# Mutations at the interface of a minibinder with a Bacillota kinase-domain protein

The surface covered by the binder was made up of short helical stretches and neighbouring loops, where aromatic and aliphatic side chains lay among lysine, arginine, glutamate and glutamine. It belonged to a phosphoribulokinase/uridine kinase domain-containing protein from Bacillota, and the binder was a helical miniprotein of 67 residues. All structures and outcomes here were computed, and none was tested in the laboratory.

Target sequence: MQNIVTSISERIDCLRQVKTHLLIAIDGRCAAGKTSLAAQLQEKYDCNVIHMDHFFLRPQQRTQERLQMAGGNVDHERFLEEVLKPISAGKSFSYRPFDCKRQKLAEPISINPCAINIIEGSYSCHQKLWDYYDLRLFLTVDSQEQLRRIIIRDGVEKAELFRRQWIPLEERYFAEYKIAERCDACYIN

Starting binder sequence: QNEYEELAEKLKSMSREEIVRFMKEMAENGADALVMFFMFGWLYSNGLEDLITQDEELQDLFELYYP

Here is the predicted structure of the unmutated complex.
Amino acid sequence: MQNIVTSISERIDCLRQVKTHLLIAIDGRCAAGKTSLAAQLQEKYDCNVIHMDHFFLRPQQRTQERLQMAGGNVDHERFLEEVLKPISAGKSFSYRPFDCKRQKLAEPISINPCAINIIEGSYSCHQKLWDYYDLRLFLTVDSQEQLRRIIIRDGVEKAELFRRQWIPLEERYFAEYKIAERCDACYIN
Amino acid sequence: QNEYEELAEKLKSMSREEIVRFMKEMAENGADALVMFFMFGWLYSNGLEDLITQDEELQDLFELYYP
Repeated sequence: MQNIVTSISERIDCLRQVKTHLLIAIDGRCAAGKTSLAAQLQEKYDCNVIHMDHFFLRPQQRTQERLQMAGGNVDHERFLEEVLKPISAGKSFSYRPFDCKRQKLAEPISINPCAINIIEGSYSCHQKLWDYYDLRLFLTVDSQEQLRRIIIRDGVEKAELFRRQWIPLEERYFAEYKIAERCDACYIN
Repeated sequence: QNEYEELAEKLKSMSREEIVRFMKEMAENGADALVMFFMFGWLYSNGLEDLITQDEELQDLFELYYP
């Protein structure tokens, strides 16, 4: 992880020489350590971190057509309007995370302007969001280690659900849109 | 063709007890997680989310899909 943080920091510092405002995506495989990586970058930089898992598809959007689209389970429309547009404008704003347990939007989270802004989570580099980012990063892990980490984190029963359903959905998105290949850098954690 | 529209029509025609039984059977028979996601969402959209809290097995299924 530290070598990855160092490499990404060099890219950020280089971009900051010519850009006063950075919007960075950390896409990648579940259990690859995206949240931990974003947290470590936030220790080093005064930056915002916004989590894509706050933007799961709302019940009324779950049509067959939408759920069959690669990346269709992320609410990219709401993410664009509530996050990417206001954060790019450099204003204070708030957004409402989707609470999966309650199946509705939760209380607002307030975001203040920062020069560096990190979006982390699988599907962050969705085609409709792609052009907003100054730097697009892909964090991955081998499949055996991925499952091992999910078992430790969530237990065997939930890990089986990930293996059978959630991981294949991510893999379809990565393959269909060549996400890793098109990102500016790819890191194995 | 539109499997989810057909599923919604089927659920709408069922009693509360039939819905609970059907959802548990679908999960037991290995229904796709997106199908289960849809059915749980349908309950919330139709004011039937109390069915989840009233059946221990259905609540366990819900928590499996929604931590």

Every mutation was made in the binder, and each mutant was compared with the parent, meaning the best design up to that point.

## Helix 3 and the N-terminal loop

Ser45Ile increased predicted affinity. The serine in helix 3 had only grazed target Pro59, whereas isoleucine rested against it, and a nonpolar side chain was probably a better match for the proline ring. Elsewhere, binder Tyr4 gained contact with target Thr63, and binder Phe37 exchanged target Trp166 for Arg62 and Leu67. This mutant became the parent.

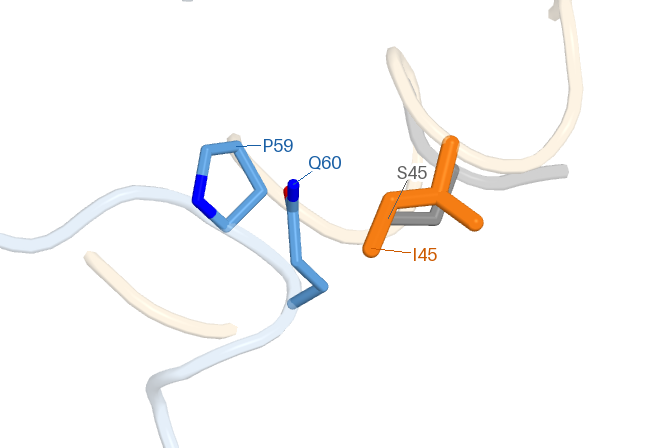
Ser45Ile beside target Pro59 and Gln60, with the old side chain in gray, the new one in orange and target residues in blue. Throughout, dashed lines are the polar contacts of just the one model drawn; the description keeps to bonds found in a majority of the models.

Asn2Asp with Phe37Ile left predicted binding about the same, and neither was kept. Position 2, in the N-terminal loop, made only glancing contact with target Gln64 in either form. Ile37 retained target Phe56 and Arg62, including a backbone hydrogen bond to the latter, and traded Leu67 for Trp166. An aliphatic side chain thus seemed able to stand in for the phenyl ring.

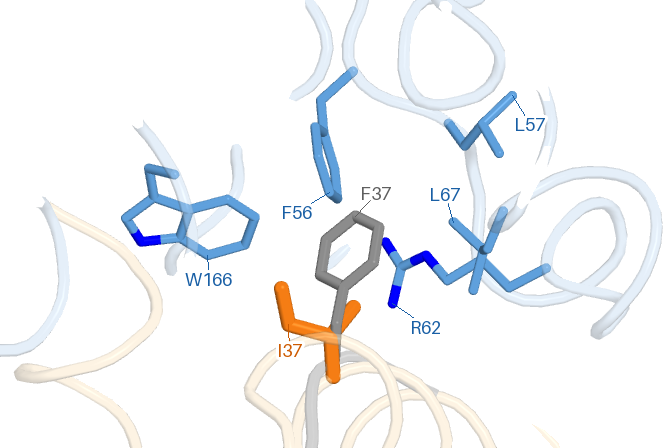
Phe37Ile among target Phe56, Leu57, Arg62, Leu67 and Trp166.

The mutant carrying Phe37Arg and Ile45Phe ranked far worse and was discarded. It could not be placed reliably on the target, so its contacts were unknown. Arginine may have brought a charge too close to target Phe56 and Leu67, or phenylalanine may have been too bulky beside target Pro59, but the two effects could not be separated.

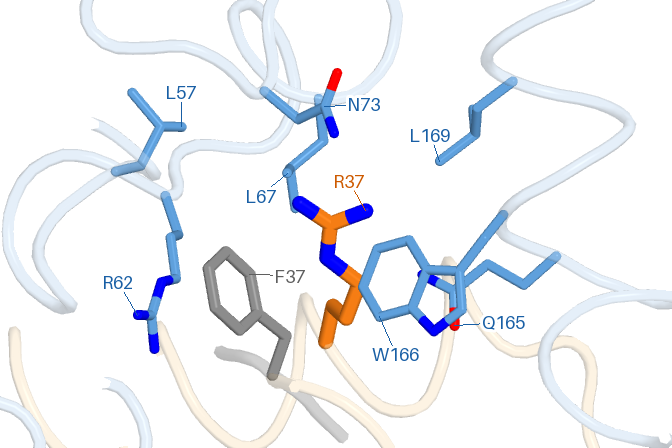
Phe37Arg with target residues including Leu57, Arg62, Leu67 and Trp166.

Predicted affinity fell when Ala33Val was combined with Ile45Asp, so the parent stood. Val33 kept the alanine's contacts with target Gln165 and Trp166, while Asp45 lay against target Pro59 and Gln60. The cost of drawing a carboxylate out of water to sit beside a proline was a plausible cause, although neither mutation was tested alone.

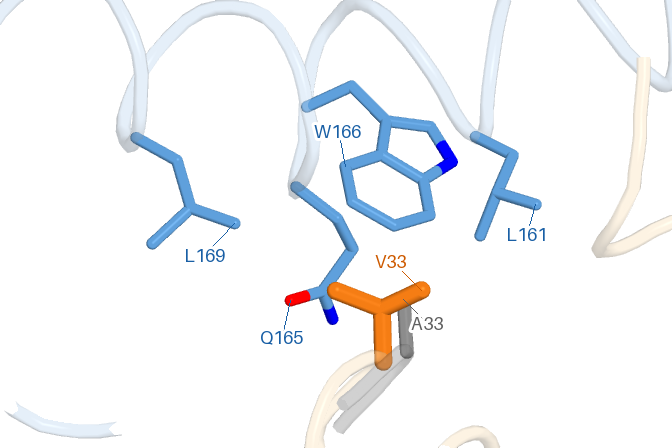
Ala33Val near target Leu161, Gln165, Trp166 and Leu169.

Phe38Gln was predicted to weaken binding and was dropped. The phenylalanine had leaned on target Arg62, whereas glutamine formed a hydrogen bond to that residue's backbone and touched target Leu67. Binder Glu3 and Tyr4 meanwhile lost their backbone hydrogen bonds to target Gln64, and Tyr4 parted from target Thr63. The new polar contact apparently did not repay the loss of the ring and the loosening of helix 1.

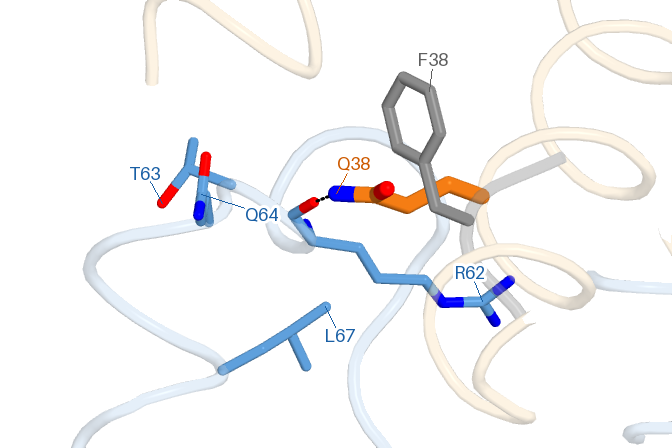
Phe38Gln alongside target Arg62, Thr63, Gln64 and Leu67.

## Helices 3 and 5

Tyr44Phe together with Asp60Arg raised predicted affinity, and both were carried forward. Without the hydroxyl, position 44 lost a hydrogen bond to the backbone of target Lys101, but its ring stayed against target Arg102 and Gln103. In helix 5, Asp60 had had no stable partner on the target, whereas Arg60 formed a salt bridge with target Glu157. Binder Pro67 also came into contact with target Trp166. The new charge pair was an attractive explanation, though this mutant alone could not establish it.

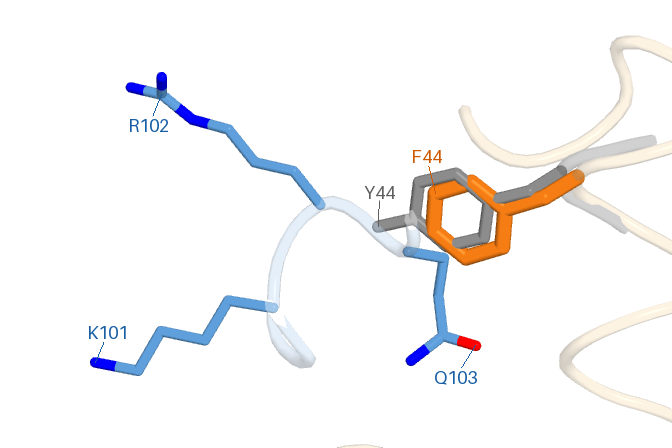
Tyr44Phe next to target Lys101, Arg102 and Gln103.

Leu64Met made no appreciable difference to the ranking, and leucine was retained. Methionine at this helix 5 position still lay along target Glu157 and Lys158 but no longer met Leu161, which suggested that this particular contact contributed little.

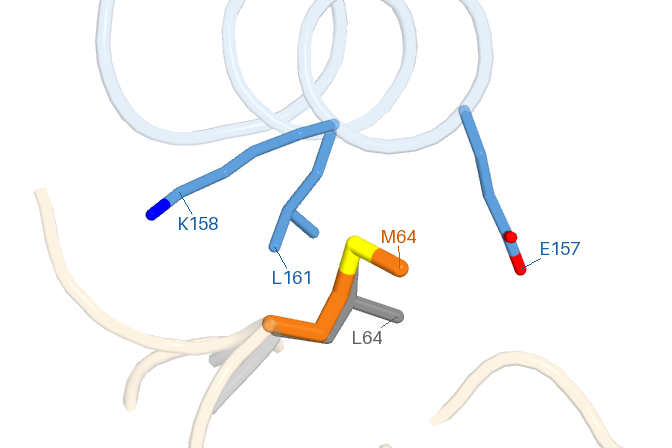
Leu64Met with target Glu157, Lys158 and Leu161.

With Gly41Leu, predicted binding was far weaker, and the mutant was rejected. The glycine in helix 3 had sat just within reach of target Pro59, Arg62 and Gln103, and the mutant gave no dependable model of the complex. Most likely the helix passed too close to the target here to leave room for a leucine side chain.

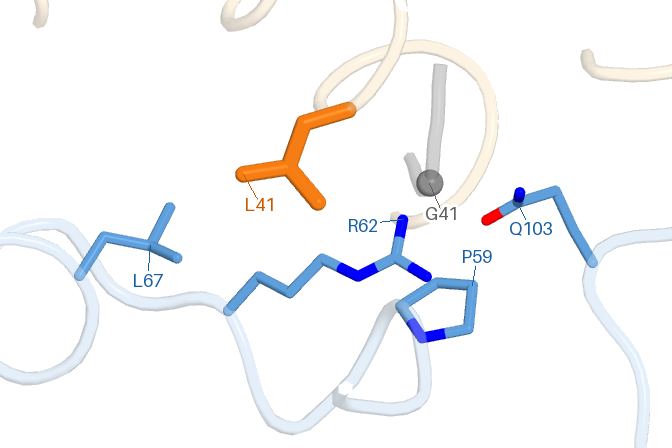
Gly41Leu and target Pro59, Arg62, Leu67 and Gln103.

Ala33Val paired with Phe37Trp produced a large increase in predicted affinity, and this mutant became the parent. Valine touched the same target residues as alanine, Gln165 and Trp166. Phe37 had contacted target Arg62 and Leu67, and tryptophan kept both, along with the backbone hydrogen bond to Arg62, while extending to target Phe56, Asn73 and Trp166. The larger indole probably filled this mostly hydrophobic pocket more completely, although a contribution from Val33 could not be excluded.

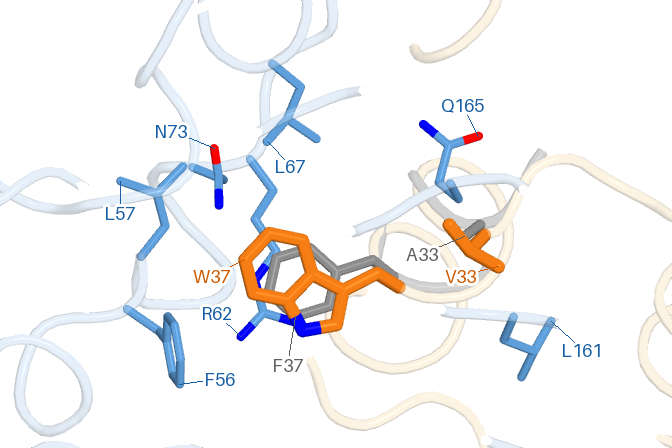
Phe37Trp and Ala33Val with target residues including Phe56, Arg62, Leu67, Asn73 and Gln165.

## The terminal segments and the periphery

Tyr66Gln ranked better and was adopted. In the C-terminal loop, tyrosine had rested on target Cys100 and Lys101. Glutamine instead made a hydrogen bond to target Gln103 and a backbone hydrogen bond to target Lys158, and binder Trp37 gained contact with target Leu57. This polar edge of the site appeared to be better served by hydrogen bonding than by an aromatic ring.

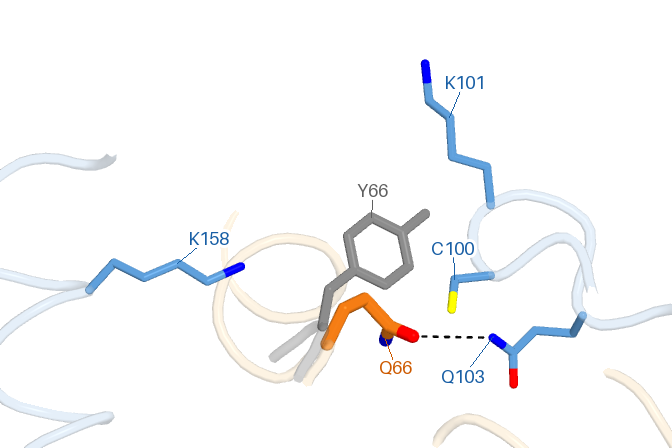
Tyr66Gln near target Cys100, Lys101, Gln103 and Lys158.

Predicted affinity was essentially unchanged by Thr53Glu, which was not kept. Neither residue at this helix 4 position made a lasting contact with the target, so the added charge had no evident partner there. Binder Trp37 lost its contact with target Phe56, without a discernible penalty.

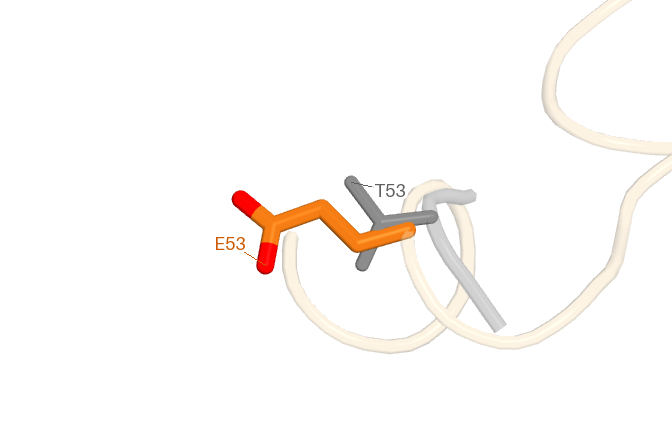
Thr53Glu, with no target residue close enough to be drawn.

The mutant with Tyr4Phe and Phe62His ranked level with the parent and did not replace it. Phe4 preserved the contacts with target Thr63, Gln64 and Leu67, including the backbone hydrogen bond to Gln64, so the hydroxyl seemed dispensable. In helix 5, His62 stayed against target Gln103 and replaced the phenyl ring's contact with target Lys101 by a hydrogen bond to its backbone. Binder Trp37 lost touch with target Phe56 and Leu57, a change not reflected in the ranking.

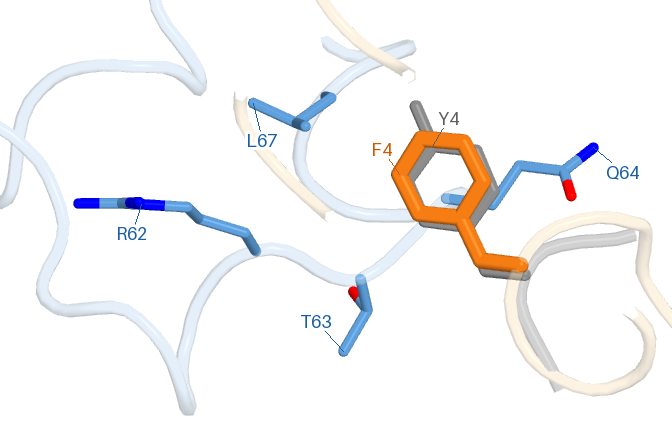
Tyr4Phe beside target Arg62, Thr63, Gln64 and Leu67.

## The helix 3 face and its flanking backbone contacts

Ile45Leu neither strengthened nor weakened predicted binding appreciably, and isoleucine stayed. Both isomers lay against target Pro59 and Gln60, which implied that this patch was indifferent to where a nonpolar side chain branched.

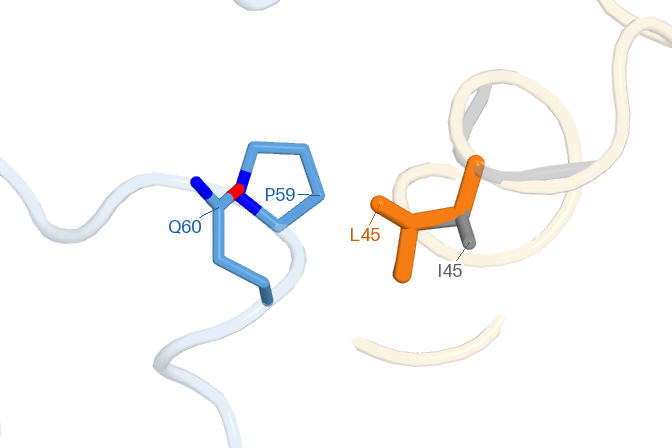
Ile45Leu next to target Pro59 and Gln60.

Glu3Ala with Glu63Arg had little effect on predicted affinity, and the parent was retained. Position 3 kept its backbone hydrogen bond to target Gln64, as did position 63 to target Lys158. Such bonds do not require a particular side chain, which may explain why removing one charge and reversing another was tolerated.

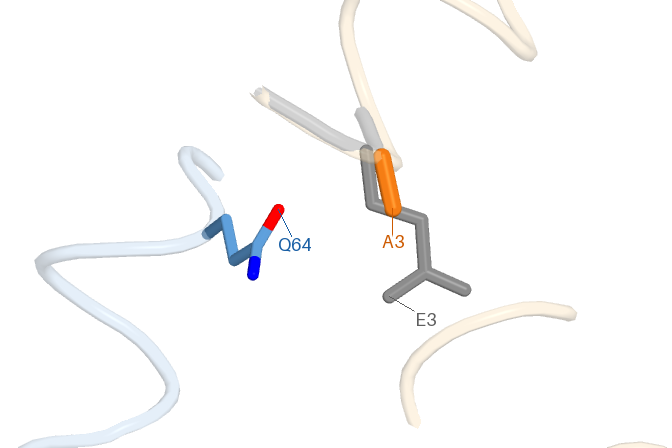
Glu3Ala with target Gln64.

The reversion Phe44Tyr ranked about the same, so Phe44 remained. Either ring sat against target Arg102 and Gln103. Because the hydroxyl made little difference in this later parent, the earlier gain from Tyr44Phe with Asp60Arg probably came from the arginine and its salt bridge.

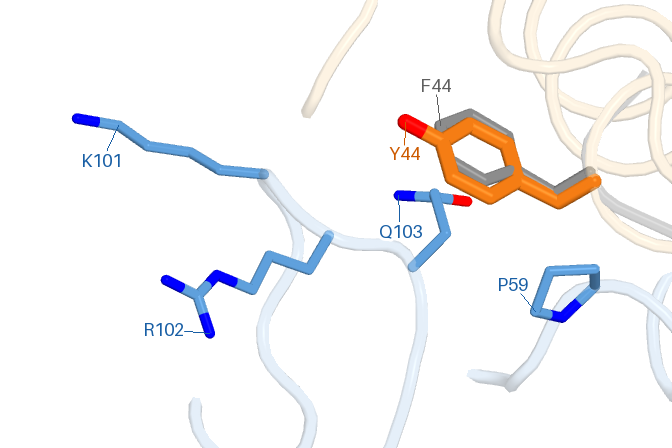
Phe44Tyr among target Pro59, Lys101, Arg102 and Gln103.

Predicted affinity held steady when Ile45Val was combined with Glu63Ala, and neither was carried forward. The smaller valine still reached target Pro59 and Gln60, and Ala63 kept the backbone hydrogen bond to target Lys158, although binder Trp37 lost contact with target Leu57. The result was consistent with position 45 needing only a modest nonpolar group and position 63 acting through its main chain.

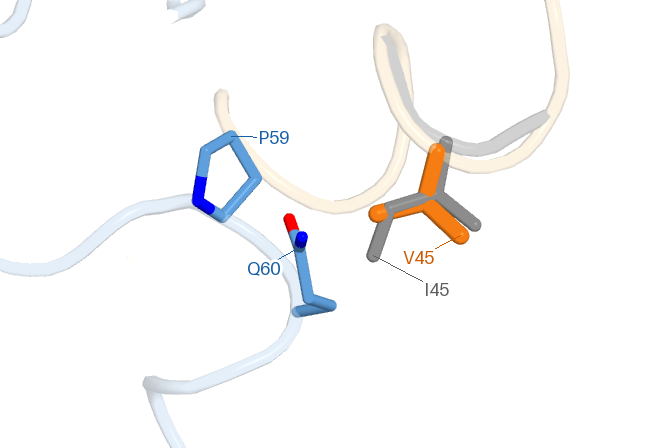
Ile45Val beside target Pro59 and Gln60.

Trp37Ala caused a large decrease in predicted affinity and was rejected. Alanine retained the backbone hydrogen bond to target Arg62 but gave up the indole's contacts with target Phe56, Leu57, Arg62, Leu67, Asn73 and Trp166. Binder Gln66 also lost its hydrogen bond to target Gln103. This single mutation indicated that the modelled interface depended heavily on a side chain filling the pocket.

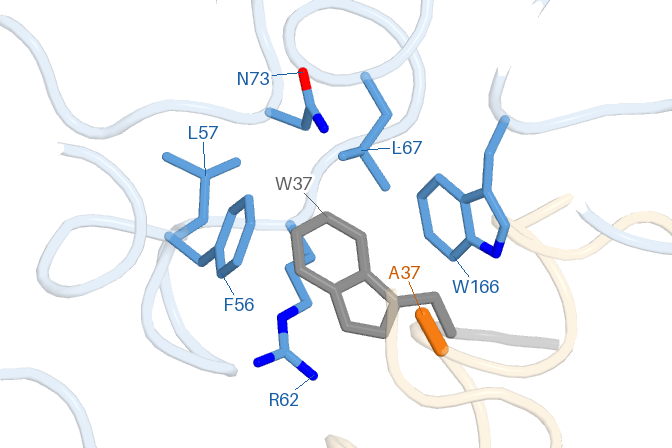
Trp37Ala surrounded by target Phe56, Leu57, Arg62, Leu67, Asn73 and Trp166.

## The interface as a whole

The best design overall carried Ala33Val, Phe37Trp, Tyr44Phe, Ser45Ile, Asp60Arg and Tyr66Gln. It ranked far better than the starting design, and its interface was predicted with confidence.

Final binder sequence: QNEYEELAEKLKSMSREEIVRFMKEMAENGADVLVMWFMFGWLFINGLEDLITQDEELQRLFELYQP

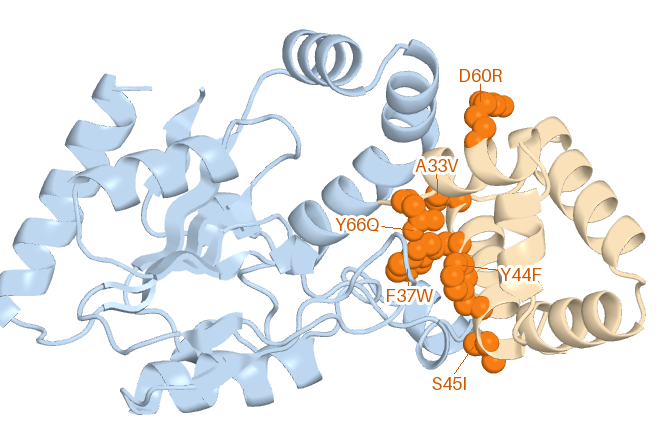
The whole final complex, with the target in pale blue, the binder in pale orange and the side chains that differ from the start as orange spheres.

The predictions favored an interface built around helix 3, with a large hydrophobic side chain at binder position 37 in the pocket formed by target Phe56, Leu57, Arg62, Leu67, Asn73 and Trp166. Tryptophan, introduced alongside Val33, ranked best there. Along the same helix they favored phenylalanine over glutamine at 38, glycine over leucine at 41, and an aliphatic residue at 45 against target Pro59, where isoleucine, leucine and valine served similarly. Either phenylalanine or tyrosine suited position 44.

At the polar rim, the predictions favored glutamine at binder position 66 facing target Gln103, and probably arginine at 60 opposite target Glu157. Binder positions 3 and 63 bonded through the backbone and accepted other side chains, while the replacements tried at 2, 4, 53, 62 and 64 made little difference. The changes to avoid were those that emptied the pocket at 37, added bulk at 41 or made 38 polar. On the less direct evidence of double mutants, the predictions also disfavored a charge at 37 or 45, and possibly an aromatic ring at 45.